# Mutating a helical minibinder against a DUF3168 domain-containing protein

The starting design was a 93-residue minibinder that laid two helices against its target, a DUF3168 domain-containing protein.

Target sequence: MRQECGSRSKEIDIFIEMSLLIGEHISSVLGLSAVVASKFGERIFPIVIPEGISQYPYIVYGGLSIQPDYTKDGAGQDNTQVQVTVVGKGASETIEMANEIRYKLEGVRAGYAKFTVNDCTVSSIDVEYLQEIDAYAVNIVFNFKTNDK

Starting design: SEEIRRLKREYKAKMKEYLRELVRIMMEMRKLSPDDPRFQELFRKNKAIVRKMVRLLAKFIYRKNKLEKRRRRGGGGDGDGDDEDDAAAAAAQ

Predicted starting complex, target first:
């Protein structure tokens, strides 16, 4: 089996696909919240594809790591760590929206055409002031347990 | 507009650089136990890269919005407080 010639291109494609698949989950779950929908509309984007963002507040997400879970049962579950960042103009408001996003995603399970999300936990939350543009970013790191179908 | 298109091209090029490094580190991390000190160091590096990517994105949105505002005001006359003129001047060279 020869996969080494295309392994970097396949690895980048896998990362992009993972970002889009987890983005489907994030957008679906957050879209069920009237509070989130009213504040963000459709401004929930992967960090590498920021098209259409023109106003505060907005949500961007990006993968940090993906670790296979090698169990004896052979289910092929992954631990996928993703940062979700809320960007807004007011510190209090941005933190409040980040907390809402945390509560909507934490613990949620769902199935999609190509994968399932079996669990979601939070590993950290931090607040950053972006002085160059006078805005706040609240960074939430989630751990998703996922399976490919 | 041409200014927004150039800003977008520059943004995409820099984001691709960050993306390559992020993926390279992620593939190295897959070879390590989460308990290995090297895994933790690489994870911190990836968190730092994503923070840089967020800053780059936020600056891009800010600059794009300023250019769109300038166009709506009928363009051109107000240059003395607008930092975006530096990018246009650099492109002229």
């Amino acid at each position: 089996m020869r996969q080494e010639c295309g392994s970097r291109s396949k690895e980048i494609d896998i990362f992009i696909e993972m970002s889009l698949l987890i983005g489907e989950h994030i957008s679906s779950v957050l879209g069920l919240s009237a509070v989130v929908a009213s504040k963000f509309g459709e401004r929930i984007f992967p960090i590498v594809i920021p098209e259409g963002i023109s106003q505060y507040p907005y949500i961007v997400y990006g993968g940090l790591s993906i670790q296979p879970d090698y169990t004896k049962d052979g289910a092929g579950q992954d631990n996928t760590q993703v940062q979700v960042t809320v960007v807004g103009k007011g510190a209090s408001e941005t933190i409040e929206m980040a907390n809402e996003i945390r509560y909507k995603l934490e613990g949620v399970r769902a199935g999609y055409a190509k994968f399932t999300v079996n669990d979601c936990t939070v590993s950290s939350i931090d607040v950053e002031y972006l002085q160059e543009i006078d805005a706040y970013a609240v960074n939430i790191v989630f751990n998703f347990k996922t399976n490919d179908k | 507009s041409e200014e927004i298109r150039r800003l977008k091209r520059e943004y995409k090029a820099k984001m691709k650089e960050y993306l390559r490094e992020l993926v390279r580190i992620m593939m190295e991390m897959r070879k390590l136990s989460p308990d290995d000190p090297r895994f933790q160091e690489l994870f911190r590096k990836n968190k730092a890269i994503v923070r840089k990517m967020v800053r780059l994105l936020a600056k891009f949105i800010y600059r794009k919005n300023k250019l769109e505002k300038r166009r709506r005001r009928g363009g051109g006359g107000d240059g003395d407080g607008d930092d975006e003129d530096d990018a246009a001047a650099a492109a002229a060279q």

Binder helix 1 set L19, L22, V23 and M26 against F15 on a target helix. Helix 2 crossed the target's strands, with V50, V54 and L57 making nonpolar contacts and R51 and R55 pairing with acidic side chains. All structures and binding effects here were predicted by computer, not measured.

Each round mutated the best binder so far, the incumbent. Residues not marked as the target's belong to the binder.

## Round 1: L22→R + A58→M

Predicted binding was much weaker. R22 traded packing on target F15 for a hydrogen bond to the target's G63 backbone. M58 pressed against target V87, L130, I133 and A135, where alanine had made little contact, while R55 lost its salt bridge to target E128. The larger side chain may have crowded helix 2.

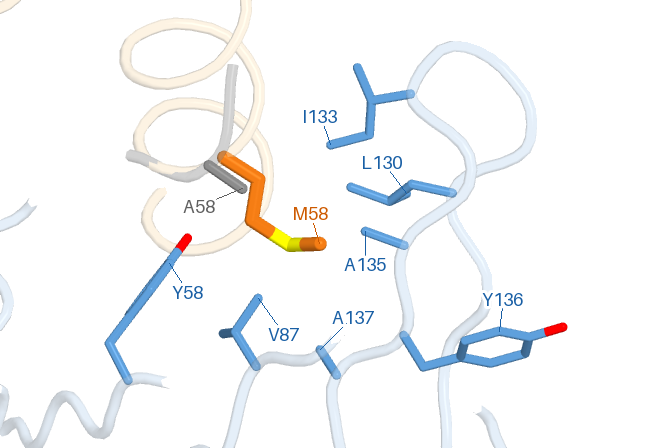
A58→M near target V87, L130 and I133, with the old side chain gray, the new one orange and target residues blue. In every panel, a dashed line is a polar contact in that particular model; the text follows the consensus of the predictions, so the two can differ.

## Round 2: L22→F + R51→K + Y62→R

Predicted affinity fell sharply. Originally, L22 lay on target F15, R51 bridged to target D126 and E128, and Y62 rested on target I133. The mutant could not be placed reliably, so no new contacts explained the loss.

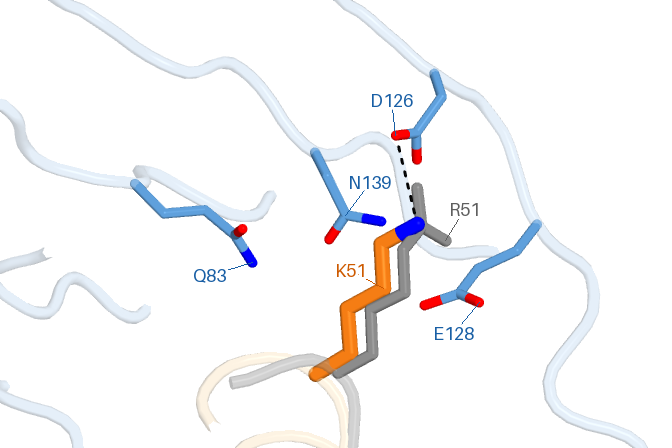
R51→K beside target D126 and E128.

## Round 3: R51→H + F60→Y

This pair was predicted to be strongly deleterious. Histidine, shorter than arginine and usually uncharged, only grazed target D126 and E128, and Y60 gave up a faint contact with target P50. Losing the salt bridges seemed the likelier cause.

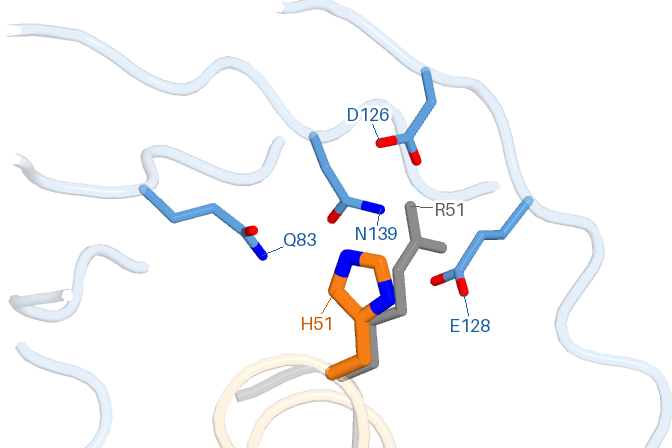
R51→H among target Q83, D126, E128 and N139.

## Round 4: R55→K + Y62→F

These mutations were predicted to be neutral, and the incumbent stayed. K55 lost the salt bridge to target E132 but still engaged target E128 and L130. F62 packed on target I133 as tyrosine had, suggesting that the hydroxyl was dispensable.

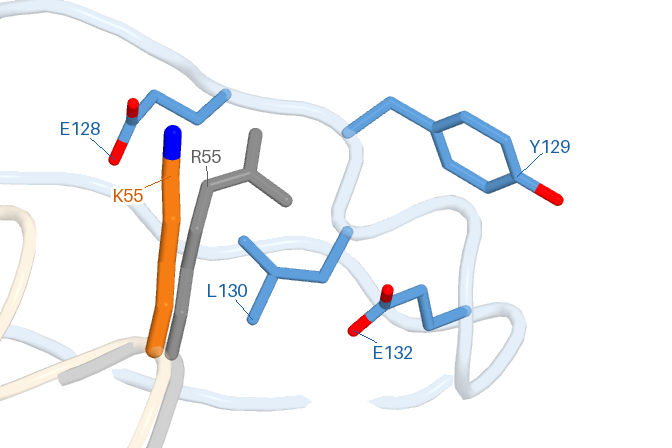
R55→K near target E128, L130 and E132.

## Round 5: L57→V + K59→R

Predicted affinity was essentially unchanged, so neither was kept. The shorter V57 contacted target I47 instead of P50 and V60. R59 turned packing against target E132 into a salt bridge, while R55 slipped off target L130. Gains and losses may have cancelled.

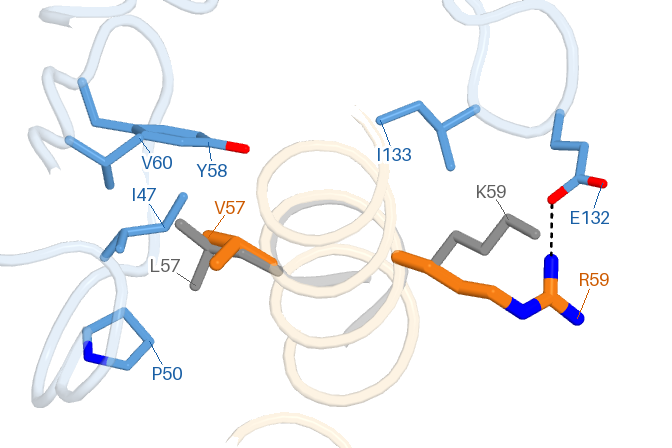
L57→V and K59→R with target I47, P50, V60 and E132.

## Round 6: M29→F + R55→L + K64→M

The mutant was far inferior by the score. F29 stayed on target S65, and M64 packed on target I53 as I61 lost that contact. Uncharged L55 could not pair with target E128 or E132, plausibly the main cost.

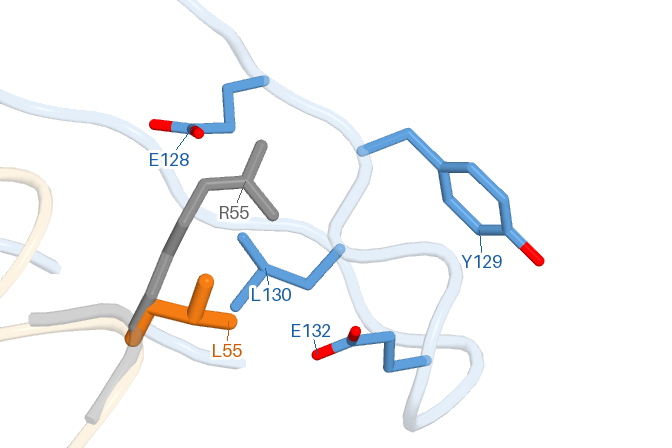
R55→L facing target E128, L130 and E132.

## Round 7: M26→W + F43→L

Predicted binding held level, leaving the incumbent in place. W26 kept methionine's packing on target F15, S65 and I66 and added a hydrogen bond to that isoleucine's backbone. L43 retained target Q81, but both positions lost target L64, perhaps offsetting the new bond.

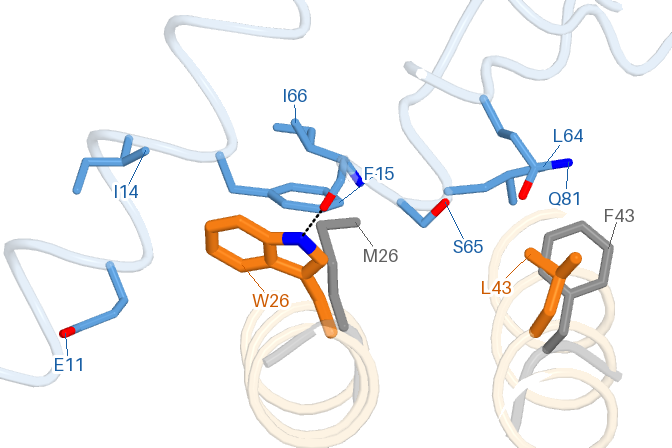
M26→W and F43→L around target F15, L64, I66 and Q81.

## Round 8: M15→H + L22→R + D83→R

This combination was predicted to be beneficial and became the incumbent. H15 preserved packing on target V48 and added a hydrogen bond to its backbone. R22 again exchanged target F15 for the G63 backbone, while position 83, in helix 3, remained without steady contact. Satisfying exposed backbone groups may have helped, though no mutation was isolated. R22's presence here cast suspicion on M58 in round 1.

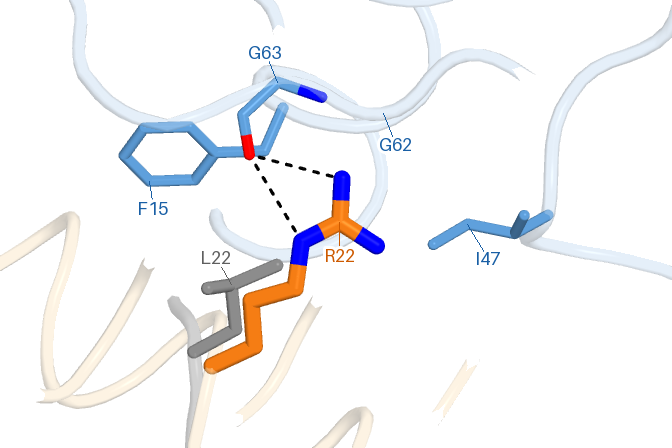
L22→R near target F15, G62 and G63.

## Round 9: K31→R + A58→M

Predicted affinity dropped steeply. Neither residue at position 31 held a target contact. M58 pushed against target Y58, V87 and I133, the binder shifted, and H15 lost its hydrogen bond. That again suggested too little room for methionine.

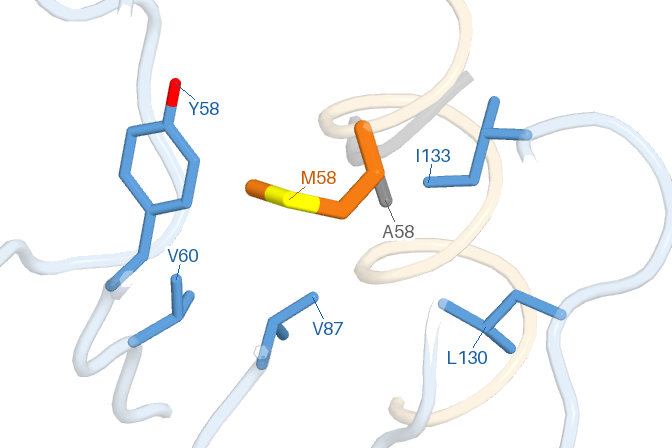
A58→M among target Y58, V87 and I133.

## Round 10: R30→H + K59→L + N65→Y

These were predicted to be severely deleterious. In the incumbent, R30 skimmed target I66 and Q67, K59 lay on target E132 and I133, and N65 bonded to the target's S54 backbone. No dependable pose emerged, leaving the cause unresolved.

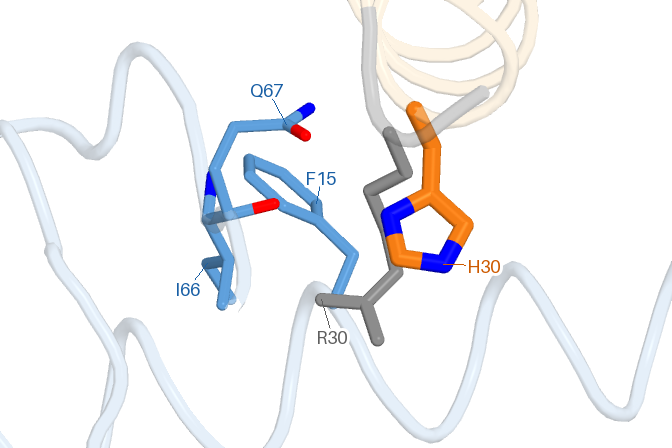
R30→H near target I66 and Q67.

## Round 11: V23→M + K31→R

Predicted binding was stronger, and both mutations were carried forward. M23 packed on target I12 and F15 as valine had, and R31 now brushed target E11. H15 left target V48, hydrogen bond included, for I47, while Y11 gained target I49 and L57 gained target V48. The longer methionine may have reseated helix 1, but the contacts did not settle which mutation helped.

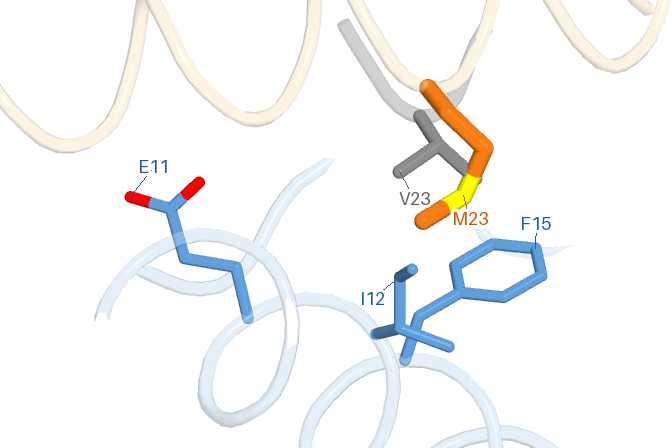
V23→M against target E11, I12 and F15.

## Round 12: M29→Y + A87→Q + A91→Q

By the score, this variant was greatly inferior. Position 29 lost its backbone hydrogen bond to target Q67, and its neighbors M23 and M26 lost target F15 and L64, respectively. Positions 87 and 91 stayed clear of the target, so the bulky tyrosine was the likelier source of disruption.

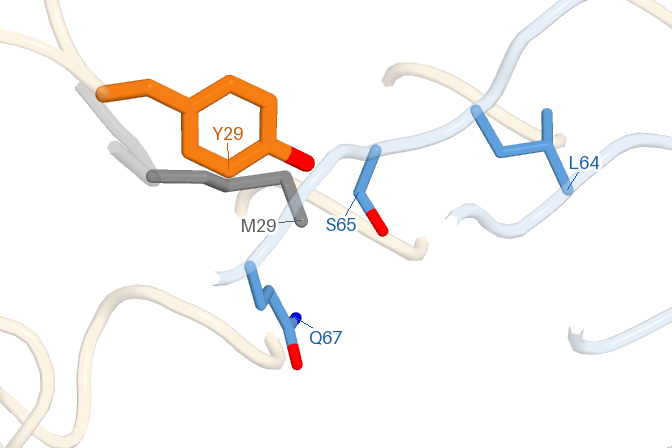
Binder M29→Y beside target L64, S65 and Q67.

## Round 13: R30→M + A58→M + N65→E

Predicted binding weakened greatly. M30 lacked arginine's packing on target I14 and hydrogen bond to the target's I66 backbone. M58 again met target Y58, V87 and I133, and R51 lost target E128. E65 stayed on target S54. Both crowding and lost polar contacts could have contributed.

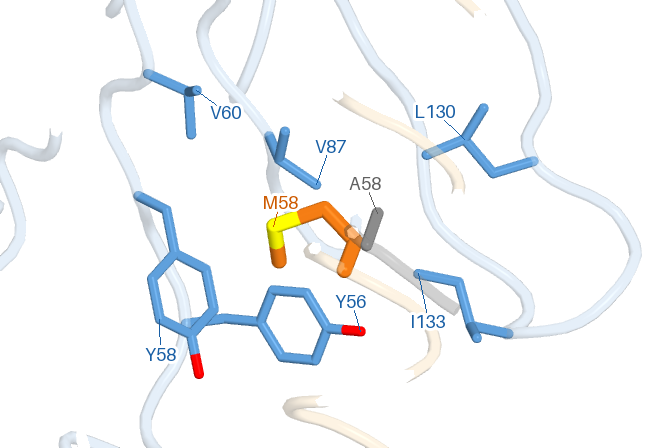
A58→M with target Y58, V87, L130 and I133.

## Round 14: N46→Q + Y62→F + N65→E

Predicted affinity fell. Q46 kept the hydrogen bond to the target's L64 backbone and added packing there, and F62 stayed on target I133. E65, however, loosened from target S54, and the binder shifted. Since F62 had been tolerated earlier, the other mutations were more suspect.

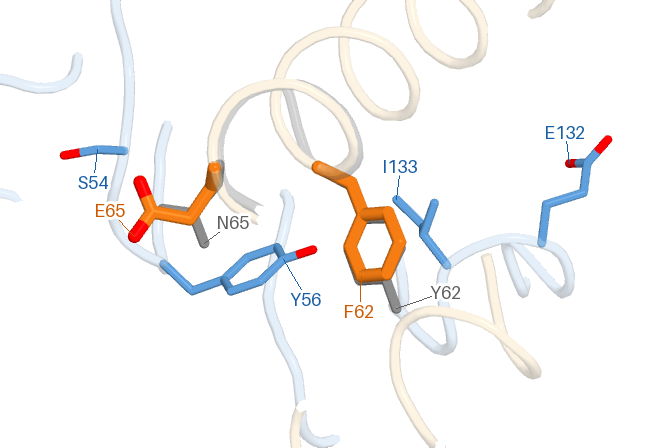
Y62→F and N65→E near target S54 and I133.

## Round 15: M26→I + R55→Y + A58→L

The set was predicted to be highly deleterious. Branched I26 kept target F15 but lost L64 and S65. Y55 replaced the salt bridge to target E128 with a hydrogen bond to target E132. L58 contacted target Y58, V87 and I133, so lost reach, lost charge and crowding were all plausible causes.

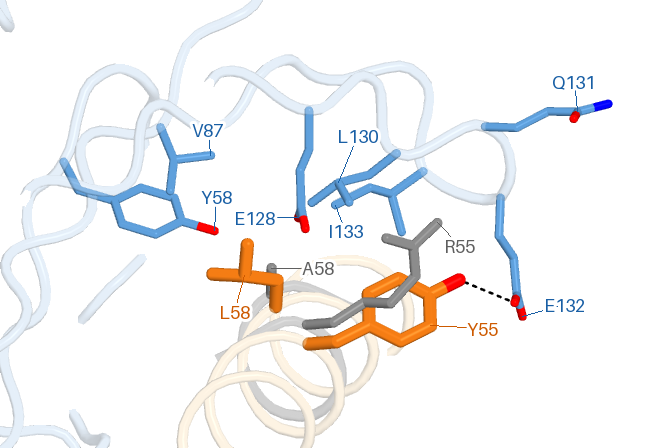
R55→Y and A58→L near target Y58, V87, E128 and E132.

## Round 16: Y11→L + M26→Y + P34→V

Predicted binding was far weaker. L11 moved from target I49 to P50, Y26 from target L64 to I66, and V34 from target Y70 to Q67. R30 also lost its hydrogen bond. Size at position 26 was an insufficient explanation, since tryptophan had been tolerated.

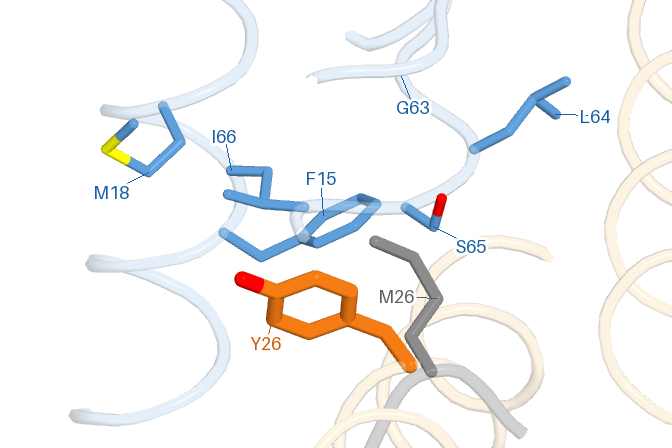
M26→Y beside target F15, L64, S65 and I66.

## Round 17: R55→K + I61→V + D86→L

The result was inferior by the score. K55 preserved contacts with target E128 and L130, and position 86 remained off the interface. The shorter V61 abandoned target F45, P50 and Y58 for I53, and that reduced nonpolar packing probably explained the decline.

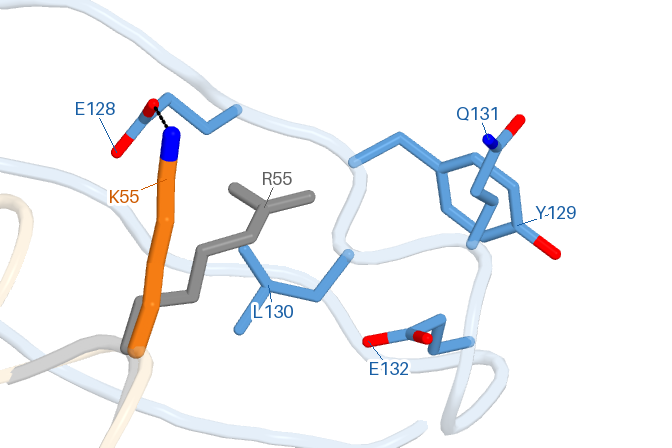
R55→K alongside target E128 and L130.

## What this target wants from a binder

The best design was round 11's, carrying M15→H + L22→R + V23→M + K31→R + D83→R. Its modelled interface was confident, and its predicted binding was far stronger than the starting design's.

Final design: SEEIRRLKREYKAKHKEYLRERMRIMMEMRRLSPDDPRFQELFRKNKAIVRKMVRLLAKFIYRKNKLEKRRRRGGGGDGDGDREDDAAAAAAQ

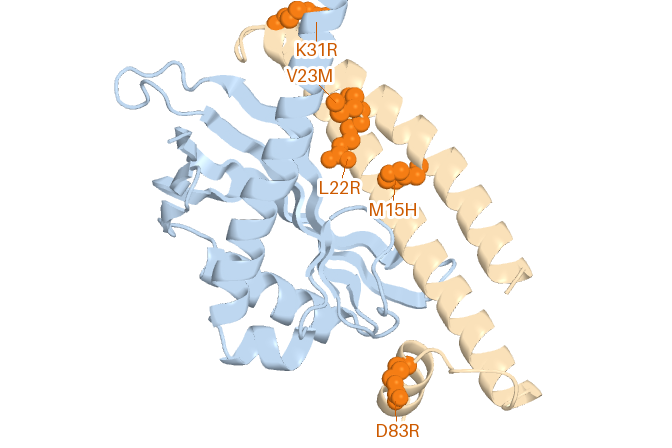
The final complex, with the target pale blue, the binder pale orange and mutated side chains as orange spheres.

Because mutations came in groups, individual preferences remained inferences. On helix 1, the predictions favored flexible nonpolar side chains at 23 and 26 over target F15, histidine at 15 near target I47, and arginines at 22 and 30 reaching the target's backbone.

On helix 2, they favored arginine at 51 for target D126 and E128, a positive charge at 55, and an aromatic ring at 62. Nonpolar F43, V50, V54, L57 and I61 supplied much of the packing on the target's strands and loops.

The predictions argued against removing those positive charges, shortening I61, placing aromatics at 29 and, most consistently, enlarging A58. Methionine or leucine there added contacts, yet every design carrying either had much weaker predicted binding.